Mutating a minibinder against RNA polymerase subunit sigma-24

The target, sigma-24 from Eubacteriales: MRASDKEALIHECLVQNYEKYYRMAYSYVFREQDAMDIVQEAAYRAILKSDLLKQPEYADTWICRIVIHEALRFLKRNKQTVSVEEVPEQGQEDKIEDVDLQRALDKLDEKERSIVVLRYFEEEKIETIGQIMNLNVSTVKSKLYRAMDKLKKYMEAGGVNYGRLEKGV

The starting binder, 77 residues long: MDKREVNRKLGRAIRLLLTLRFYLGDAAKSGNPDSPAAKARRSYLERKAKKRGIDDPDEAARELAREASELLKEVFA

Backbone model:
Amino acid sequence: MRASDKEALIHECLVQNYEKYYRMAYSYVFREQDAMDIVQEAAYRAILKSDLLKQPEYADTWICRIVIHEALRFLKRNKQTVSVEEVPEQGQEDKIEDVDLQRALDKLDEKERSIVVLRYFEEEKIETIGQIMNLNVSTVKSKLYRAMDKLKKYMEAGGVNYGRLEKGV
Amino acid sequence: MDKREVNRKLGRAIRLLLTLRFYLGDAAKSGNPDSPAAKARRSYLERKAKKRGIDDPDEAARELAREASELLKEVFA
């Protein structure tokens, strides 16, 4: 496959699956502008590195890997800054944000977090997650089980408020 | 409830919570309904609403929240 054909294929995949890649990035940063920036950088890298795509049918899996790497890089850069303080917003009561899922996810290691996101938010098969993460299936399964144990503990410790969840919608 | 069942219910609850956070998290903050990101959020929830036979995305979001709450009550009971 010629280099121009690989670029065109990747560009088409990026356009067709923009929602998926944005959703993936959003699950790491939970901020629209940051997720848009991550996807934009990932798209640039995917086009720049298009010659590394071995087979056309793996374009989506390959782009997912680039999105994940860029999202994780973004988080590392922001952790190195002195805290970016968000001014508390006077606003809506009863938001879903009162469930402490984000804090629980932030406590997982990078591979655990990515596996949880791919498994439950993207609903990917375990085999596909292994392809994206470059991990064998048994490793994906064991990391997923450990991640779920950790999430249960972190969410339990954070105080899940069932009543606020229902009212917050 | 055994461990496999706990993880199945918790996994589904996590999916619902992420879906809700994706739909609700930026709506009050960004304010641009025509951005590609805003369109992606609406499209995603609309697909989830259709799977439940619900036309109104806000009603779908309330149903997702109710199901997530029930699952979490079972997991942490």

The site is mostly helical. Binder helix 1 lies across the target's hydrophobic F30, L101, F121 and M148. Helix 2 faces the more polar E19, R23 and E32, and helix 3 meets the stretch from K152 to V169. Every structure and binding effect here is computed, and none is measured.

Each mutant is made from, and compared with, the incumbent, the best design so far. Mutated residues are always the binder's, and the partners they touch are the target's.

Problem. L10 rests against M148 and K152, while R21 touches F30 and hydrogen-bonds to Q102. Is L10K/R21I expected to enhance or reduce affinity?

Solution. It is expected to reduce it greatly, so the starting design stays. The mutant cannot be placed reliably on the target. Burying a charge at 10 or losing one at 21 could be responsible.

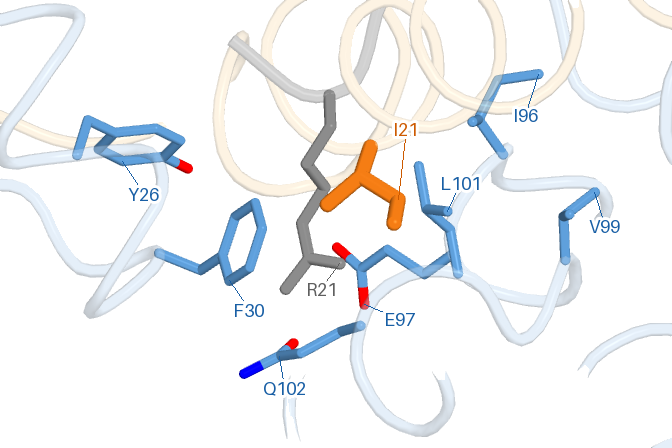
R21I overlaid on the earlier pose near target F30 and Q102, with the old side chain gray, the new one orange and target residues blue. Here and below, any dashes link polar atoms that lie close in one sampled model; the text counts only contacts that most of the models share.

Problem. R21 meets F30 and Q102, and Y44 lies against E19, R23 and F121. Should we expect R21E/Y44I to boost binding?

Solution. No, expect a decline. E21 keeps F30 but loses the hydrogen bond, and I44 only grazes R23 and F121. An acid near target E97 and D98 may be unwelcome, and isoleucine may be too short.

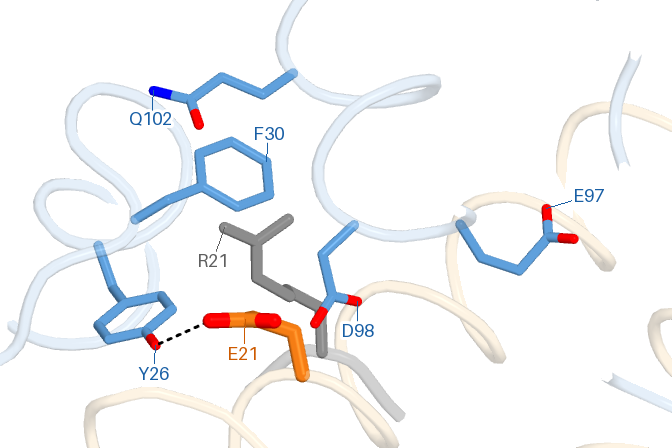
R21E beside target F30, E97, D98 and Q102.

Problem. L72 touches Y162 and hydrogen-bonds to it through its own backbone. F76 nestles among K152, M155, E156, V160 and Y162. What does L72K/F76L do to binding?

Solution. It greatly weakens predicted binding. The binder shifts, K72 forms a salt bridge with D100, and both positions leave Y162. This end of helix 3 probably needs hydrophobic bulk.

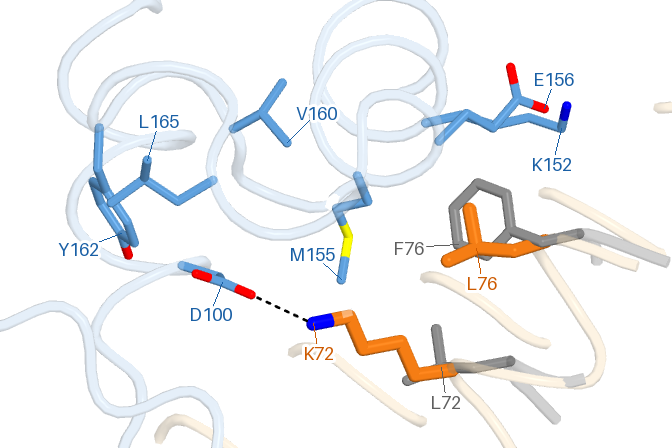
L72K/F76L with target D100, M155, E156 and Y162.

Problem. R15 leans on Y120 and E123, and R21 meets F30 and Q102. Does R15Q/R21K leave affinity unchanged?

Solution. No, predicted affinity increases, and this mutant becomes the incumbent. Q15 hydrogen-bonds to E123 and the Y120 backbone, while K21 keeps F30 and forms a salt bridge with D98. Either residue's new polar pairing could explain the gain.

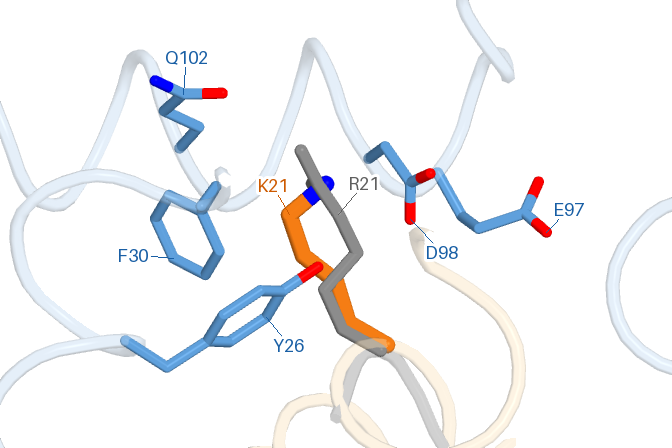
R21K near target F30, D98 and Q102.

Problem. L18 touches F30, L101 and F121, and K48 forms a salt bridge with E123. Is binding preserved in L18F/K48Q?

Solution. Yes, it is predicted to be essentially preserved, and the incumbent stays. F18 spreads across R23, Y26, S27, F30 and F121, while Q48 has no lasting partner. Broader packing may offset the lost salt bridge.

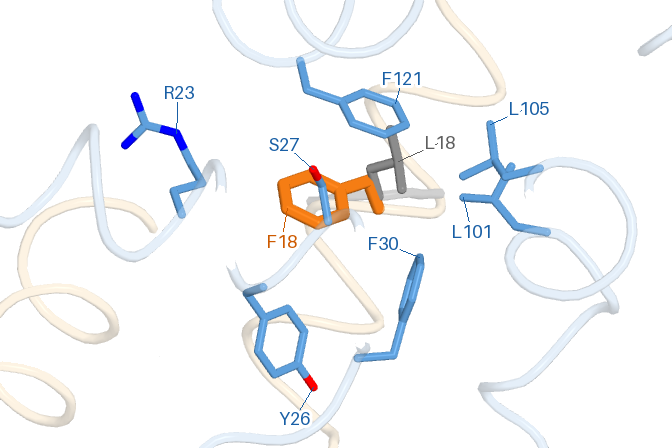
L18F among target R23, Y26, S27, F30 and F121.

Problem. L18 sits against F30, L101 and F121, and F22, a turn along, against Y22, R23, Y26 and F121. How would you rate L18F/F22L: helps, hurts, or neutral?

Solution. It helps in the model and becomes the incumbent. F18 again reaches R23, Y26 and S27, while L22 keeps just R23 and Y26. The new ring may fit better beside a smaller neighbour, though retaining K48 could also matter.

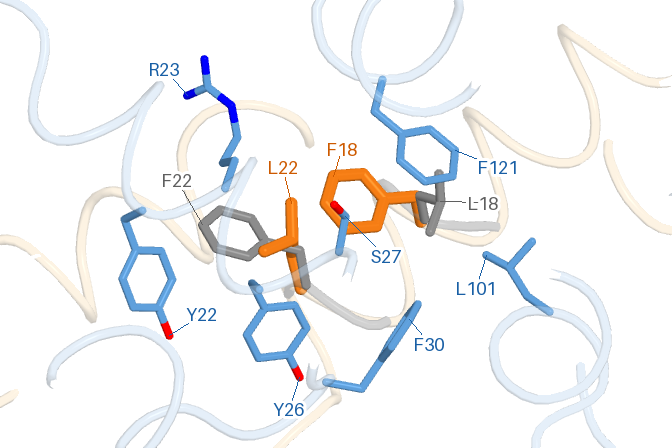
L18F/F22L with target R23, Y26, F30 and F121.

Problem. S43 hydrogen-bonds to E19, and K73 lies along Y162. Is S43R/K73R expected to enhance or reduce affinity?

Solution. It is expected to reduce it. R43 forms a salt bridge with E19 and R73 keeps Y162, so these contacts do not explain the decline. Elsewhere, binder R41 loses touch with Y22.

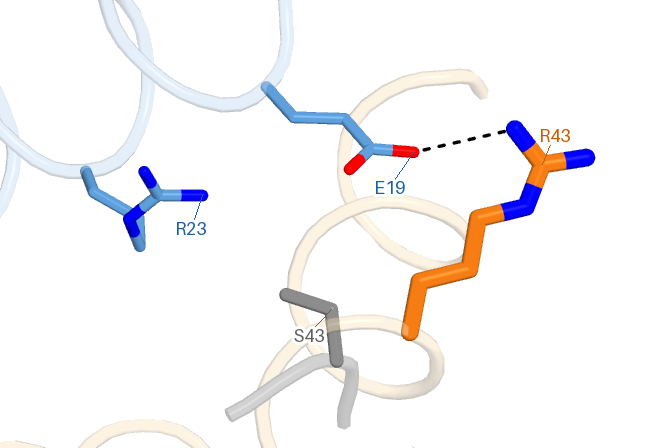
S43R beside target E19 and R23.

Problem. L24 touches V169, and K73 touches Y162. Should we expect L24V/K73R to boost binding?

Solution. No, expect about the same binding, so neither mutation is kept. Neither new side chain holds a steady contact, which suggests that these outlying interactions contribute little.

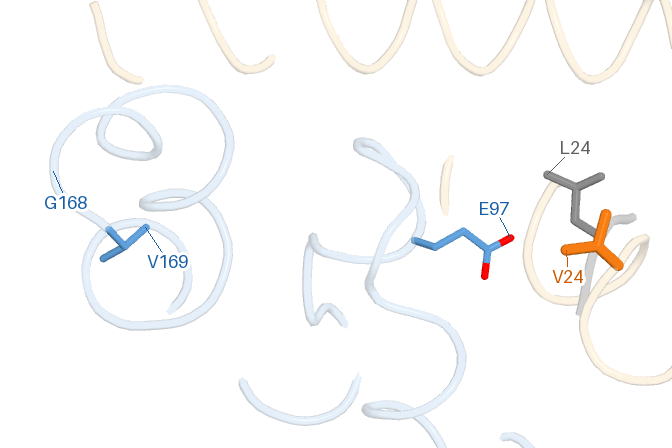
L24V near target E97, G168 and V169.

Problem. F18 spans R23, Y26, S27, F30 and F121. R41 touches Y22 and forms a salt bridge with E32. What does F18M/R41E do to binding?

Solution. It weakens modelled binding. M18 loses R23, and E41, although hydrogen-bonded to Y22, puts a negative charge beside E32. Repulsion and the missing ring are both plausible causes.

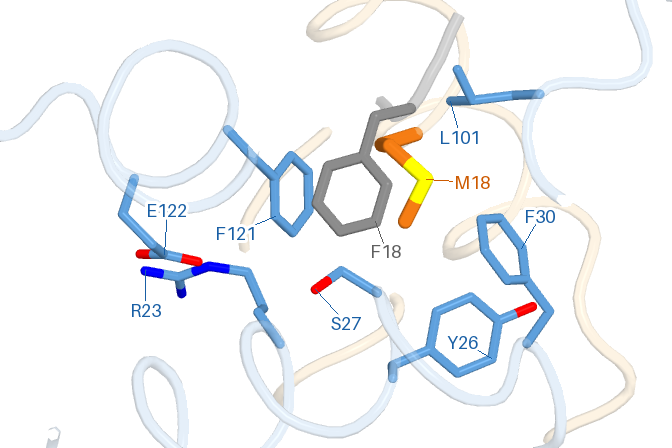
F18M among target R23, Y26, F30 and F121.

Problem. K3 brushes D149, and I14 sits among L101, Y120, F121 and M155. Does K3E/I14L leave affinity intact?

Solution. Yes, computed affinity is intact, and the incumbent stays. E3 reaches Y145, while L14 keeps M155 and trades its other partners for M148. One hydrophobic arrangement seems to substitute for another.

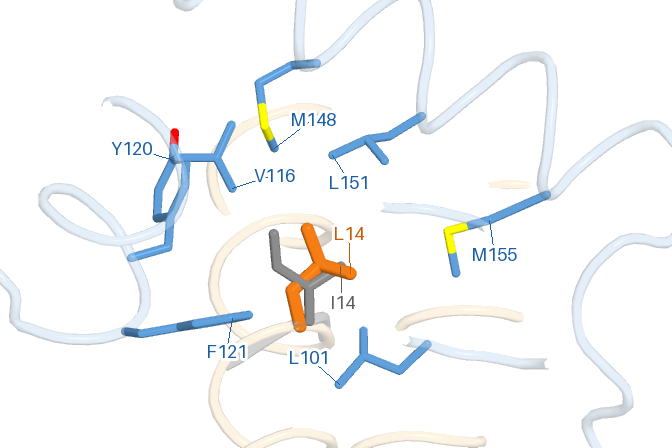
I14L with target L101, Y120, F121, M148 and M155.

Problem. I14 has those same partners, and K73 rests on Y162. Is binding preserved in I14L/K73R?

Solution. Yes, the prediction is essentially unchanged, as is the incumbent. L14 again meets M148 and M155, and R73 touches Y162. With K73R tolerated in two pairings, S43R looks the likelier cause of the S43R/K73R decline.

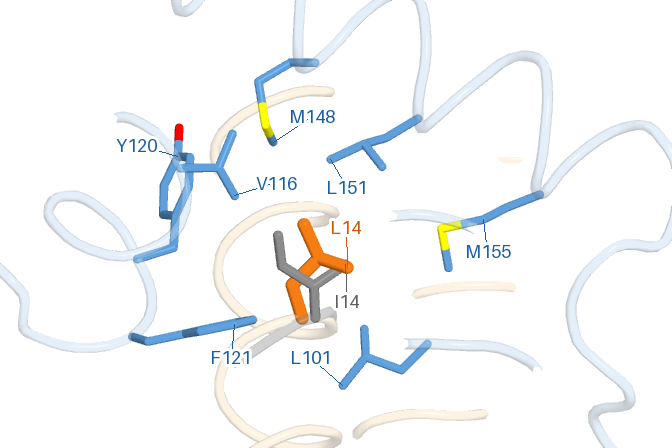
I14L amid target V116, Y120, M148, L151 and M155.

Problem. G11 only skims Y120 and M148, and K39 hardly reaches E19. How would you rate G11A/K39M: helps, hurts, or neutral?

Solution. It is predicted to hurt. A11 presses against Y120, binder I14 trades Y120 for M148, and M39 remains marginal. The added methyl may crowd helix 1, although removing a positive charge near E19 could also contribute.

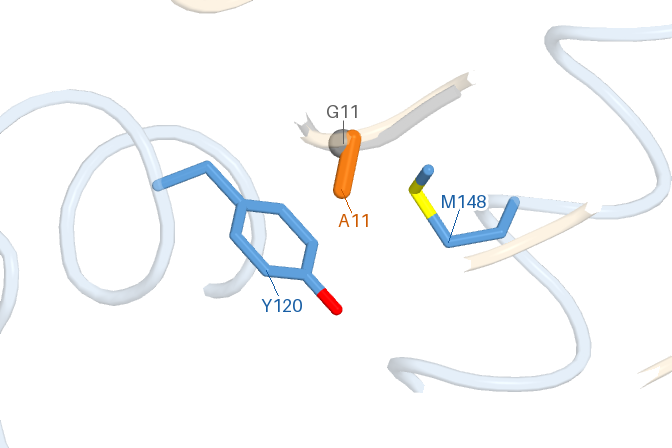
G11A facing target Y120 and M148.

Problem. L17 touches L165, and R41 engages Y22 and E32. Is L17I/R41P expected to enhance or reduce affinity?

Solution. It is expected to reduce it. I17 keeps L165 and adds L101, while P41 retains only Y22. As with R41E, the lost salt bridge is a suspect, and proline may also distort helix 2.

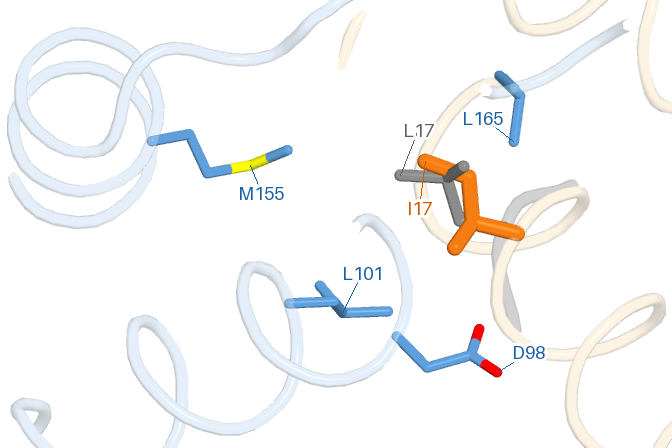
L17I near target L101, M155 and L165.

Problem. L20 grazes V169, and F76 lies against K152, M155 and E156. Should we expect L20E/F76Y to boost binding?

Solution. No, expect a decline. E20 finds no steady partner, and Y76 hydrogen-bonds to the backbone of K152 and E156 but leaves M155. Added polarity at either position may cost more than those bonds return.

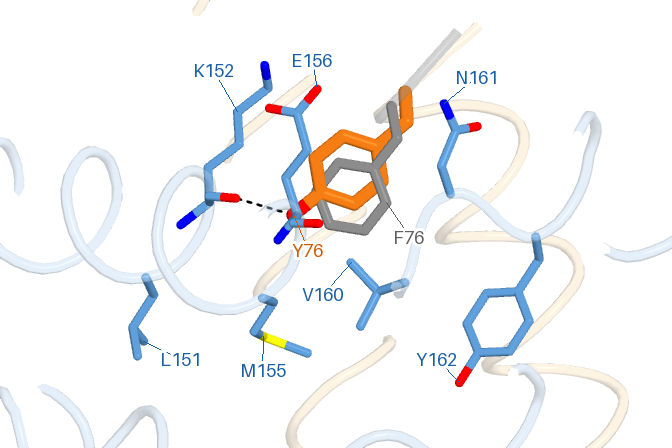
F76Y beside target K152, M155 and E156.

Problem. A61 touches V169, and S69 touches Y162. What does A61P/S69R do to binding?

Solution. It weakens predicted binding. R69 keeps Y162 and adds E166, but P61 loses V169. Proline may disturb helix 3, though the bulkier arginine cannot be ruled out.

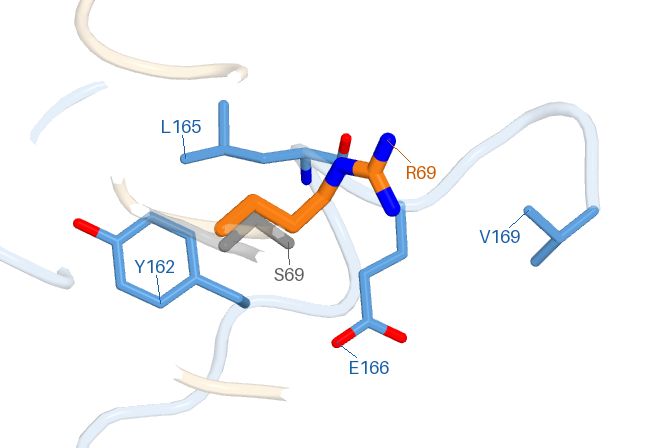
S69R near target Y162, L165 and E166.

The best design overall carries R15Q/L18F/R21K/F22L. Its interface is confidently modelled, and it is predicted to bind far better than the start.

Its sequence: MDKREVNRKLGRAIQLLFTLKLYLGDAAKSGNPDSPAAKARRSYLERKAKKRGIDDPDEAARELAREASELLKEVFA

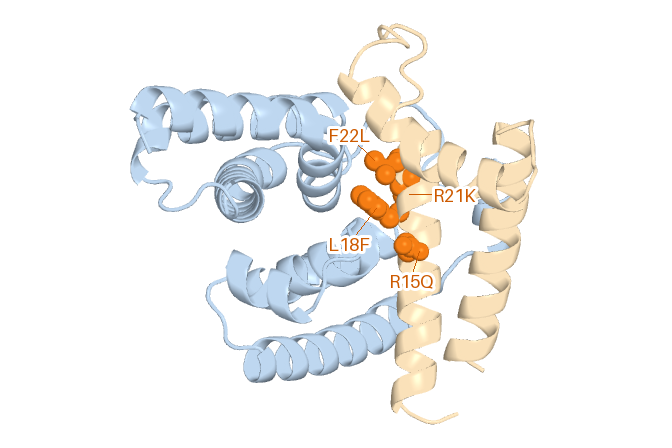
The final complex, with the target pale blue, the binder pale orange and the side chains of R15Q/L18F/R21K/F22L as orange spheres.

So what does this target want? Because mutations come in pairs, each position's role is an inference. The predictions favor a hydrophobic face on binder helix 1: leucine at 10 against M148, isoleucine or leucine at 14 against M155, and phenylalanine at 18 among Y26, F30 and F121, paired with leucine at 22. Around it they favor glycine at 11, glutamine at 15 for Y120 and E123, and lysine at 21 near F30 and D98.

On helix 2 they favor arginine at 41 for E32, serine at 43 for E19, and tyrosine at 44 against R23. On helix 3 they favor leucine at 72 on Y162 and phenylalanine at 76 on M155. They disfavor charges at 10 and 72, acids at 21 and 41, and proline within helices. Even a new salt bridge or hydrogen bond can accompany weaker predicted binding when existing packing is lost.